# A nanobody against a Copia-like N-terminal domain

## The starting interface

Our target was a retrotransposon Copia-like N-terminal domain-containing protein from Aegilops tauschii subsp. strangulata. Every structure and binding outcome you will meet here was computed, and none was measured.

The target sequence: ATSSSTAPANLSGQVTEKLTRTNYILWRTQVTPQLHGAGFFGYVDGSLPEPAKLIVTKDKDGKEDTSPNPLHPVWIHEEQHVLGYLLNNLSKEVLVQVTTID

The starting nanobody: QVQLQESGGGLVQAGGSLRLTCALSERSLRFLSLGWFRQPPGKEREFVASLGWLGLSTHYTDSVKGRFTISRDNAENTLYLQMNSLKTEDTAVYYCAASRRLSSTSEEYYDYWGQGTQVTVSS

Predicted structure:
């Protein structure tokens, strides 16, 4: 098996126009199949759910203990990759609106 | 800052319909994941429906599938929940919420919350 990134073949495809105030339906129609084809739509539709931040275990006395879930940062990293793809396909006008939300 | 305010709740007979409205501050609607949650009397708040970032996905909890429809209107900067075929178990305070994640059904990942609107379904 190759170690190729899951992103290059399908997720690198570009829309005919970046997202503007007026072209959402056309834009979505082009983006959605690319995400499905790359196997990443599950981050968008929630079928690859975010794992818990903490793992809850019990110690020898039956007392609950928590530790960081190592799958959570991996999931976040992959979701952020999808977010980066989506951001790269936004017009500058729209991208400015996204960055002013925080 | 994102601000959310629900309206449209009230008393309705079983089998009836209501449409909840959530007004959001400008410049935020399409760039957030949006959700409806509800808190039935004496129970924990639970997920109802969500609309993913940029409107790319939708989810419904099993008990409302086919009866409730989540939607948005970017021109009015408004999120809706159309609730049809209402049942007494749908009685709850309904909250709209927003998240910066691409999608989530877990309330811990929603950053912005409305104050809630009461829906009461009588038999």
């Amino acid at each position: 098996a190759t170690s190729s990134s899951t992103a290059p073949a399908n997720l690198s495809g570009q829309v005919t126009e970046k997202l503007t105030r007026t072209n959402y339906i056309l834009w979505r129609t082009q983006v959605t199949p690319q995400l499905h084809g790359a196997g990443f739509f599950g981050y968008v539709d929630g079928s690859l759910p975010e794992p818990a931040k903490l793992i809850v275990t019990k110690d020898k006395d039956g007392k609950e203990d928590t530790s960081p879930n190592p799958l959570h940062p991996v999931w976040i990293h992959e979701e952020q990759h999808v977010l980066g793809y989506l951001l790269n396909n936004l017009s500058k006008e729209v991208l400015v609106q996204v960055t002013t939300i925080d | 800052q994102v601000q959310l305010q629900e309206s449209g709740g009230g008393l309705v007979q079983a089998g009836g319909s209501l449409r909840l409205t959530c007004a959001l501050s400008e410049r935020s609607l399409r760039f957030l994941s949006l959700g409806w949650f509800r808190q039935p009397p004496g129970k924990e708040r639970e997920f109802v429906a969500s609309l993913g970032w940029l409107g790319l996905s939708t989810h419904y909890t099993d008990s409302v599938k086919g009866r409730f429809t989540i939607s948005r209107d970017n021109a009015e900067n408004t999120l809706y929940l159309q609730m049809n075929s209402l049942k007494t178990e749908d009685t709850a305070v309904y909250y709209c919420a927003a998240s910066r994640r691409l999608s989530s059904t877990s309330e811990e990942y929603y950053d912005y919350w409305g104050q809630g609107t009461q829906v009461t379904v009588s038999s």

Numbering runs sequentially along each chain, with no antibody scheme. All three of the nanobody's binding loops reached the target. From CDR1, Phe31 lay against a largely hydrophobic patch around the target's Val98. From CDR2, Trp53, Leu54 and Leu56 met its helices, while Ser57 and His59 hydrogen-bonded to the backbone of its Val44 and Asp45. CDR3 set Leu102 against the target's Val82 and Leu83, with polar residues facing nearby acidic groups.

Each set of substitutions was made on the best design so far, which I'll call the working design.

## Contacts across the three loops

With F31T and S57D in place, the binder was predicted to fall far short of the working design. No reliable pose emerged, so we can only infer why. Threonine would cover less of the hydrophobic patch than Phe31 had, and aspartate would bring negative charge beside the target's Asp45.

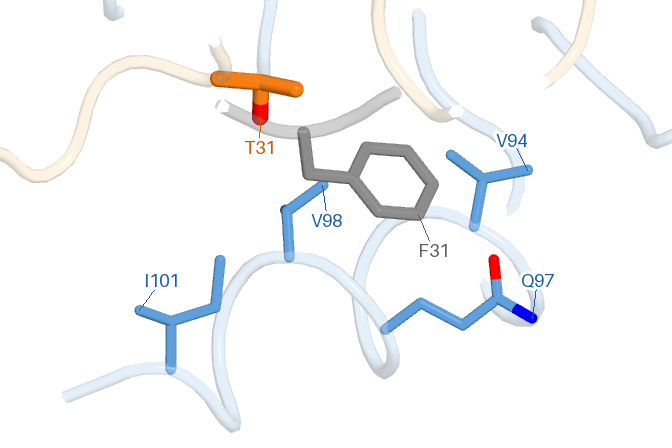
F31T near target Val94, Gln97, Val98 and Ile101, with the old side chain gray, the new one orange and target residues blue, as in all close-ups. Throughout, dashed lines are the polar contacts of just the one model drawn; the text follows the consensus of the predictions, so the two can differ.

The L56F, S103G variant's predicted affinity sank below the working design's, again with no dependable pose. Leu56 had fitted among the target's Arg28, Val44 and Leu86, where a ring may be too bulky. Glycine also removed the hydroxyl that Ser103 had offered to the target's Val44 backbone.

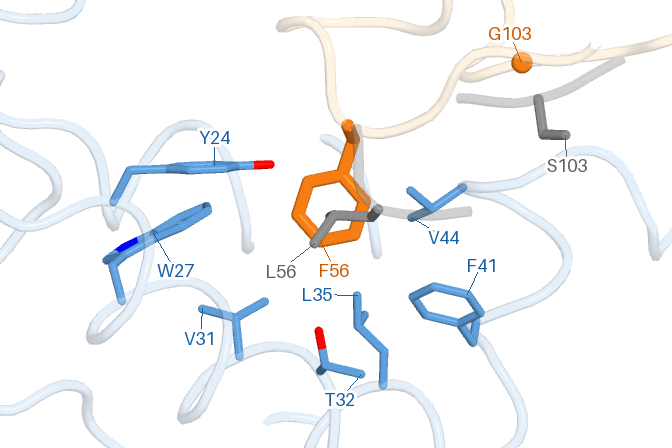
L56F and S103G, with target residues including Trp27, Phe41 and Val44.

The R30W, Y109S mutant was expected to bind more avidly than the working design, and it took over that role. Arg30 had only grazed the target, whereas tryptophan rested against its Leu19 and Tyr24, plausibly burying more nonpolar surface. Ser109 gave up tyrosine's packing but kept a hydrogen bond to the target's Glu50. The binder's Arg101 also moved its salt bridge from Glu50 to the target's Glu79, so I can't credit any one change.

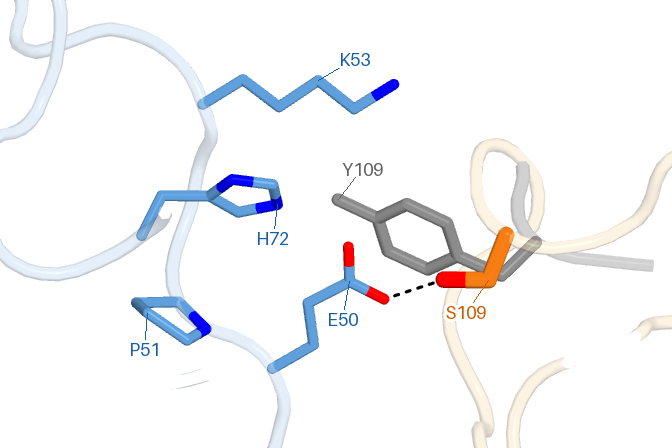
Y109S beside target Glu50, Pro51, Lys53 and His72.

The binder bearing L102F and S103D was predicted to engage far less tightly than the working design, and it could not be placed with confidence. Leu102 had nestled among the target's Val44, Glu79, Val82, Leu83 and Leu86. Phenylalanine may have crowded that site, and Asp103 may have been repelled by the target's Asp45.

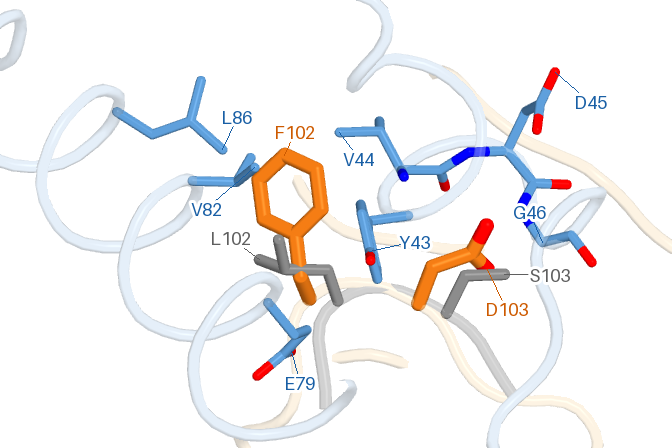
L102F and S103D laid onto the earlier design's pose, near target Val44, Asp45, Glu79 and Val82.

With L56I and S103R, the binder underperformed the working design by a wide computed margin. Without a trustworthy pose, the cause stayed open. Isoleucine branches closer to the backbone than leucine, and arginine needs much more room than Ser103 had occupied against the target's Asp45.

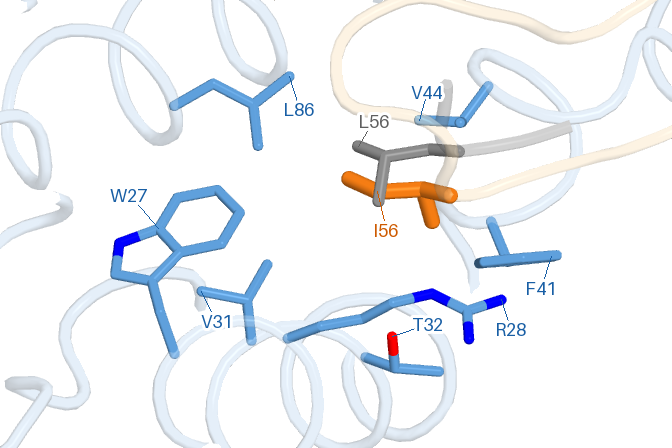
L56I amid target residues including Trp27, Arg28, Val44 and Leu86.

The F31M, S57D variant's predicted affinity also dropped far below the working design's, and its pose was unresolved. Methionine kept position 31 hydrophobic, though without a ring. Both designs with Asp57 had now fared badly, which made me suspect repulsion from the target's Asp45, but neither tested it alone.

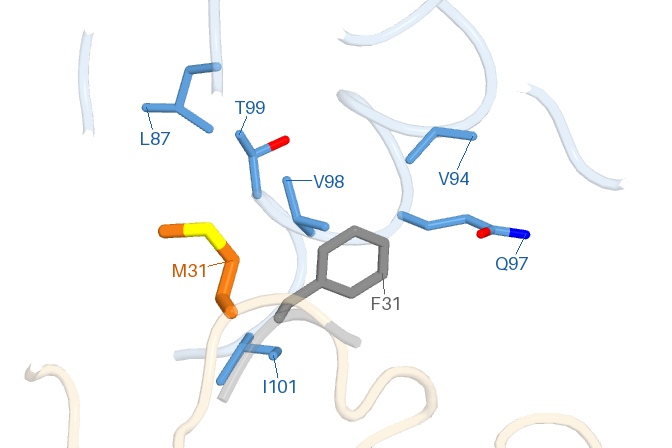
F31M near target residues including Val94, Gln97, Val98 and Ile101.

## Glu50 and the patch around Val98

The S109A mutant was expected to bind less avidly than the working design. Here we had a single substitution. Removing the hydroxyl ended the hydrogen bond to the target's Glu50, and the binder's Arg101 swung back from Glu79 to Glu50. That small polar group apparently helped in this setting.

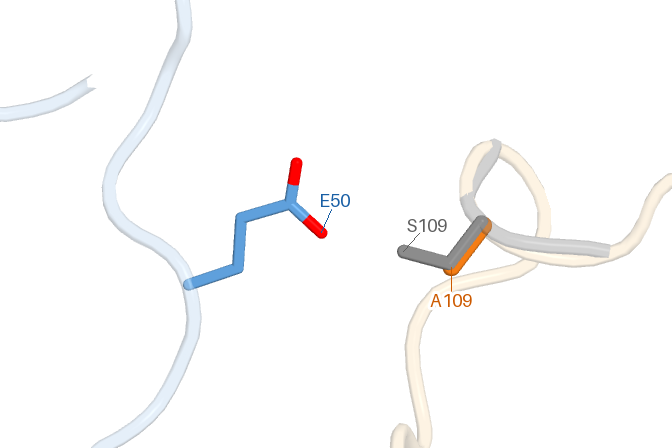
S109A beside target Glu50.

The binder bearing F31Y and S103R engaged less tightly than the working design in the prediction. Tyr31 added a hydrogen bond to the target's Gln97 but lost its Ile101, and Arg103 lay along its Asp45 and Gly46 without forming a salt bridge. The binder's Trp30 also left the target's Leu19 and Tyr24, which may have outweighed the new bond.

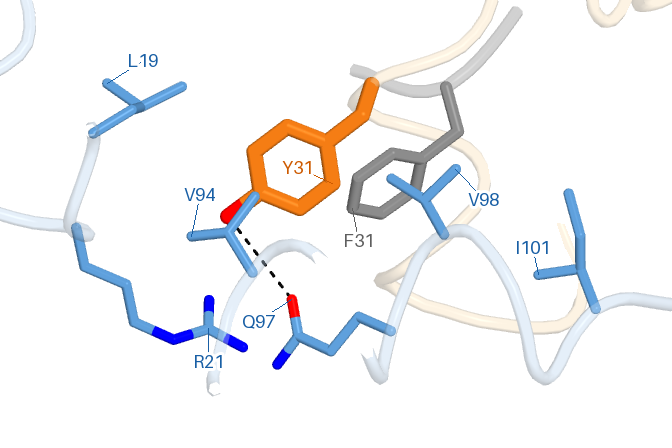
F31Y with target residues including Val94, Gln97, Val98 and Ile101.

With F31H in place, the binder roughly matched the working design in predicted binding, and the substitution was not kept. Histidine held on to the target's Val98 and Ile101 but released its Val94 and Gln97. The binder's Trp30 shifted onto Val94, perhaps compensating for the smaller ring.

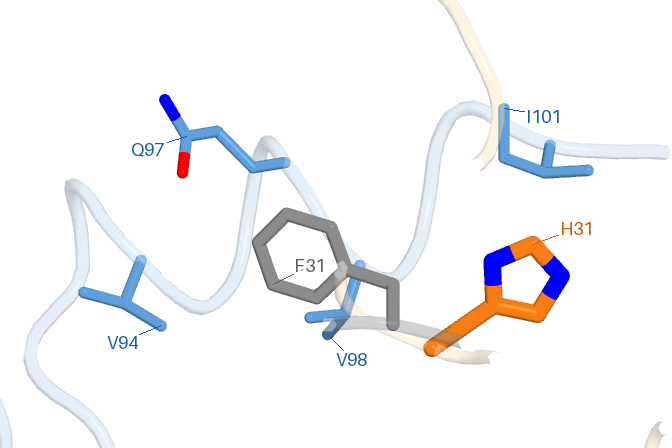
F31H facing target Val94, Gln97, Val98 and Ile101.

## Around Val44, Asp45 and Gln97

The L56I, S103N variant's affinity probably fell below the working design's, according to the prediction. Ile56 kept the target's Val44 and Leu86 and reached its Trp27 and Phe41, while Asn103 hydrogen-bonded to the backbone of its Val44 and Asp45. The binder's Arg101 traded Glu79 for Glu50, but the contacts offered no clear explanation.

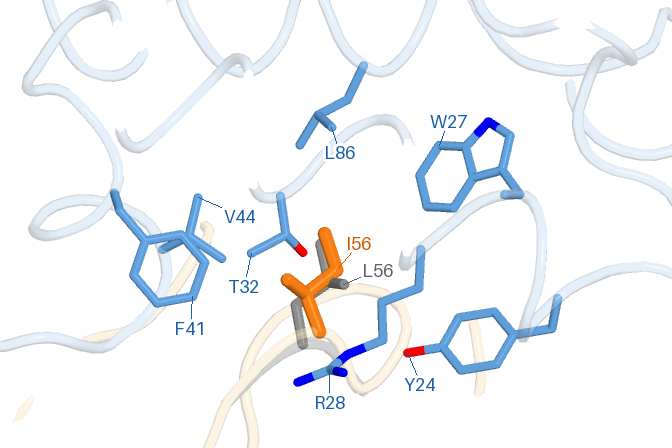
L56I among target residues including Trp27, Phe41, Val44 and Leu86.

The S28N, R100E mutant was expected to bind less avidly than the working design. Asn28 settled against the target's Gln97, which serine had merely brushed. Glu100, however, lost the salt bridge that arginine had made with the target's Asp102. Reversing a charge opposite an acid seems the likelier cost.

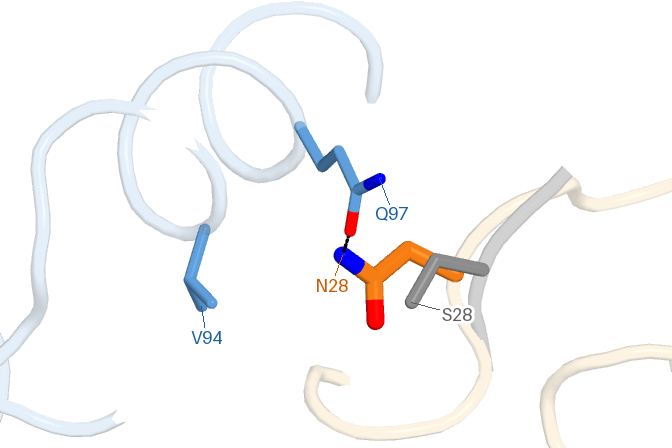
S28N near target Val94 and Gln97.

The binder bearing S57Y and H59E was modelled as engaging far less tightly than the working design. Tyr57 spread over the target's Phe41, Val44 and Asp45 but lost serine's hydrogen bond to the Val44 backbone. Glu59 lost histidine's bond to the Asp45 backbone and made no lasting contact. Added bulk and an acid near Asp45 could each have hurt.

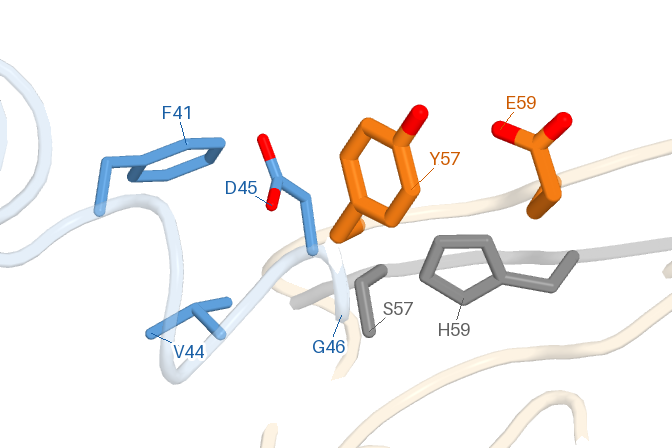
S57Y and H59E beside target Phe41, Val44, Asp45 and Gly46.

With F31L and S57N, the binder was predicted to underperform the working design. Leu31 retained only the target's Val98 and Ile101, while Asn57 touched its Asp45 but no longer bonded to its Val44. Histidine had given up the same contacts at position 31 without evident cost, so suspicion leaned toward Asn57.

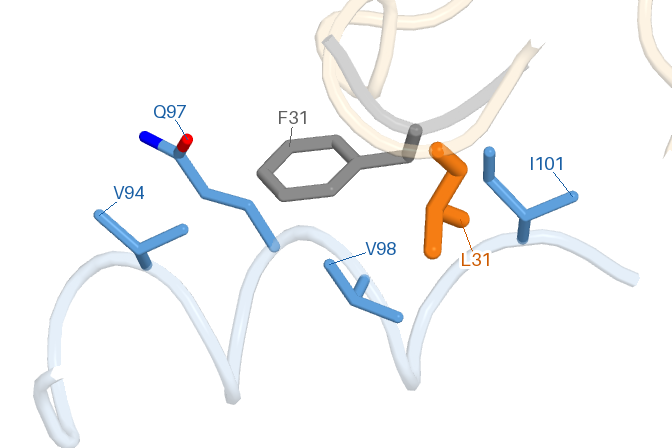
F31L facing target Val94, Gln97, Val98 and Ile101.

The S28D, R100K variant's computed affinity sank below the working design's. Asp28 gained a salt bridge to the target's Arg21 and a hydrogen bond to its Gln97. Lys100 kept the positive charge, yet bonded to the backbone of the target's Asp102 in place of the salt bridge. Arginine's broad charged tip may suit that acid better.

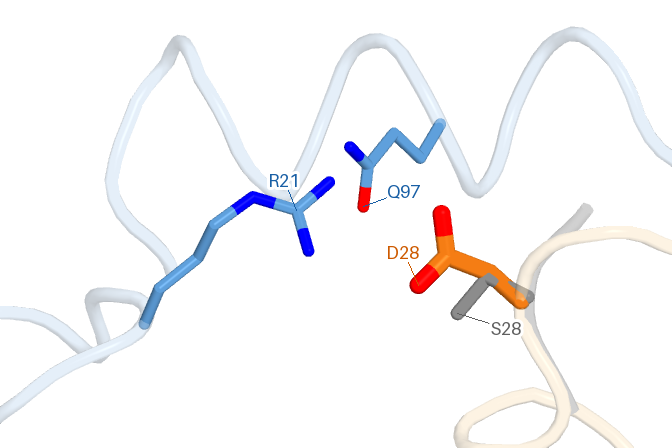
S28D beside target Arg21 and Gln97.

The S57M, L102V mutant was expected to bind far less avidly than the working design, and it yielded no convincing pose. Methionine put a long chain where a small serine had met the target's Val44 backbone. Valine may have been too short to fill Leu102's site around the target's Val82 and Leu83.

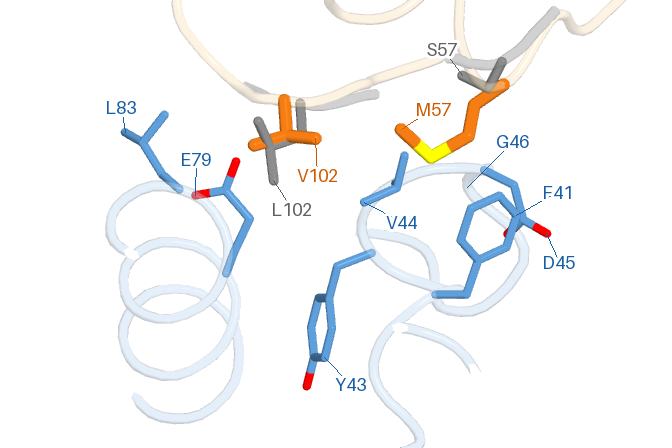
L102V and S57M laid onto the earlier design's pose, near target Val44, Asp45, Glu79 and Leu83.

The binder bearing S103N alone was predicted to engage less tightly than the working design. Serine had simply rested on the target's Asp45, whereas asparagine hydrogen-bonded to the backbone of its Tyr43, Val44 and Gly46. But the binder's Trp53 slipped off the target's Leu86 and Leu87, and its Leu54 off the target's Leu19. New bonds in one loop may have cost packing in another.

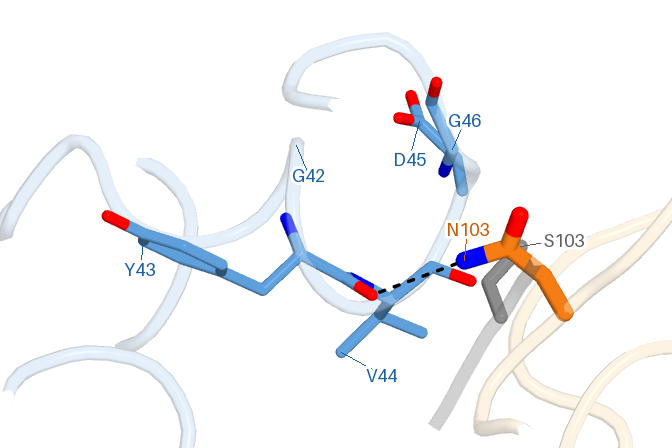
S103N along the target stretch from Gly42 to Gly46.

## CDR2 against the helices

With L32Y and W53F in place, the binder was predicted to outperform the working design, and both substitutions were carried forward. Position 32 made no steady target contact before or after. Phe53 kept the target's Leu83 and Leu86 but let go of its Leu87 and Val98, while the binder's Leu102 gained the target's Tyr43. A smaller ring may have seated better, or Tyr32 may have supported the loops; the contacts didn't settle it.

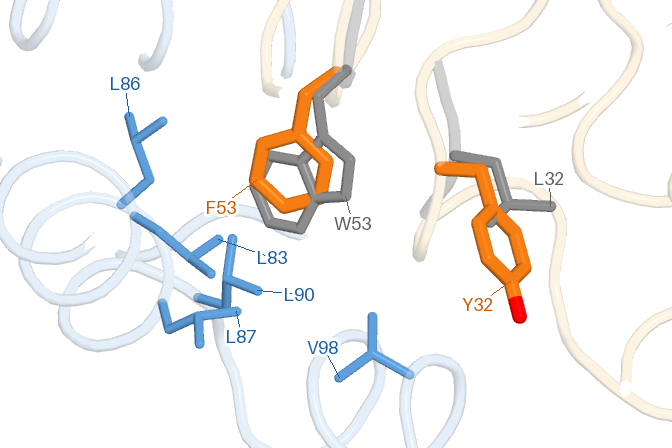
W53F and L32Y, with target Leu83, Leu86, Leu87, Leu90 and Val98.

The S57G variant's predicted affinity rose above the working design's, and it became the new working design. Glycine surrendered serine's hydrogen bond to the target's Val44 backbone and hardly touched the surface. Its neighbors gained, with Leu54 reaching the target's Leu86 and Leu56 its Val31. Further away, the binder's Arg101 bridged to Glu50 as Ser109 let go. I would infer that removing the side chain gave CDR2 room or flexibility to settle.

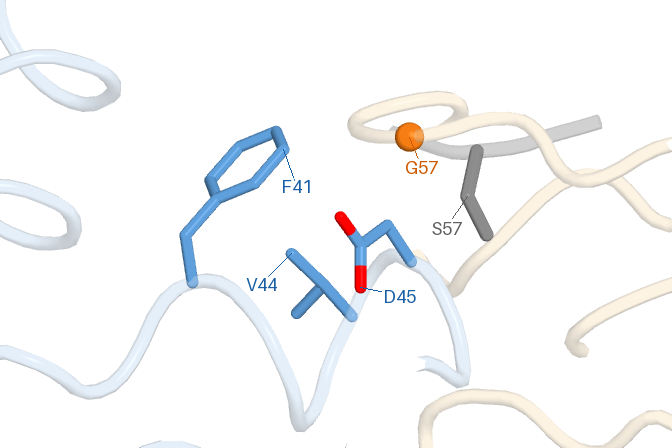
S57G beside target Phe41, Val44 and Asp45.

## What this target wants

That design was the best overall, combining R30W, L32Y, W53F, S57G and Y109S. It was predicted to bind far better than the start, though its modelled interface was only moderately confident.

Its sequence: QVQLQESGGGLVQAGGSLRLTCALSERSLWFYSLGWFRQPPGKEREFVASLGFLGLGTHYTDSVKGRFTISRDNAENTLYLQMNSLKTEDTAVYYCAASRRLSSTSEESYDYWGQGTQVTVSS

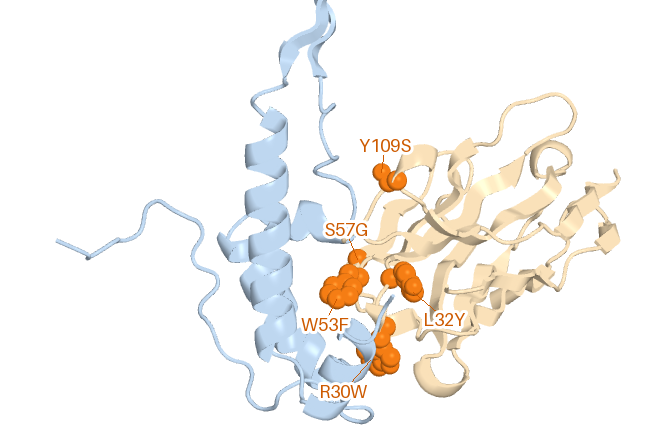
The whole final complex, with the target pale blue, the binder pale orange and side chains that differ from the start as orange spheres.

The predictions favored a hydrophobic center of well-fitted side chains. The binder's Phe53, Leu54, Leu56 and Leu102 covered the target's Trp27, Val44, Val82, Leu83 and Leu86, with the backbone at binder positions 54 and 55 bonded to the target's Tyr24. Every design replacing Leu56 or Leu102 fared worse, although each carried another substitution too. Alongside, the predictions favored rings in CDR1: Trp30 over the target's Leu19, Val94 and Gln97, and phenylalanine or histidine at 31 against its Val98 and Ile101.

At the acidic rim, they favored keeping the binder's Arg100 opposite the target's Asp102, Arg101 near its Glu50, and His59 on its Asp45 backbone. Serine beat alanine at binder position 109, although its hydrogen bond did not persist in the best design.

Beside the target's Val44 and Asp45, the predictions favored small residues, with glycine at binder position 57 and serine at 103. They argued against added bulk at either position, against acids at 57, 59, 100 or 103, and against gaining a hydrogen bond at the expense of the hydrophobic fit.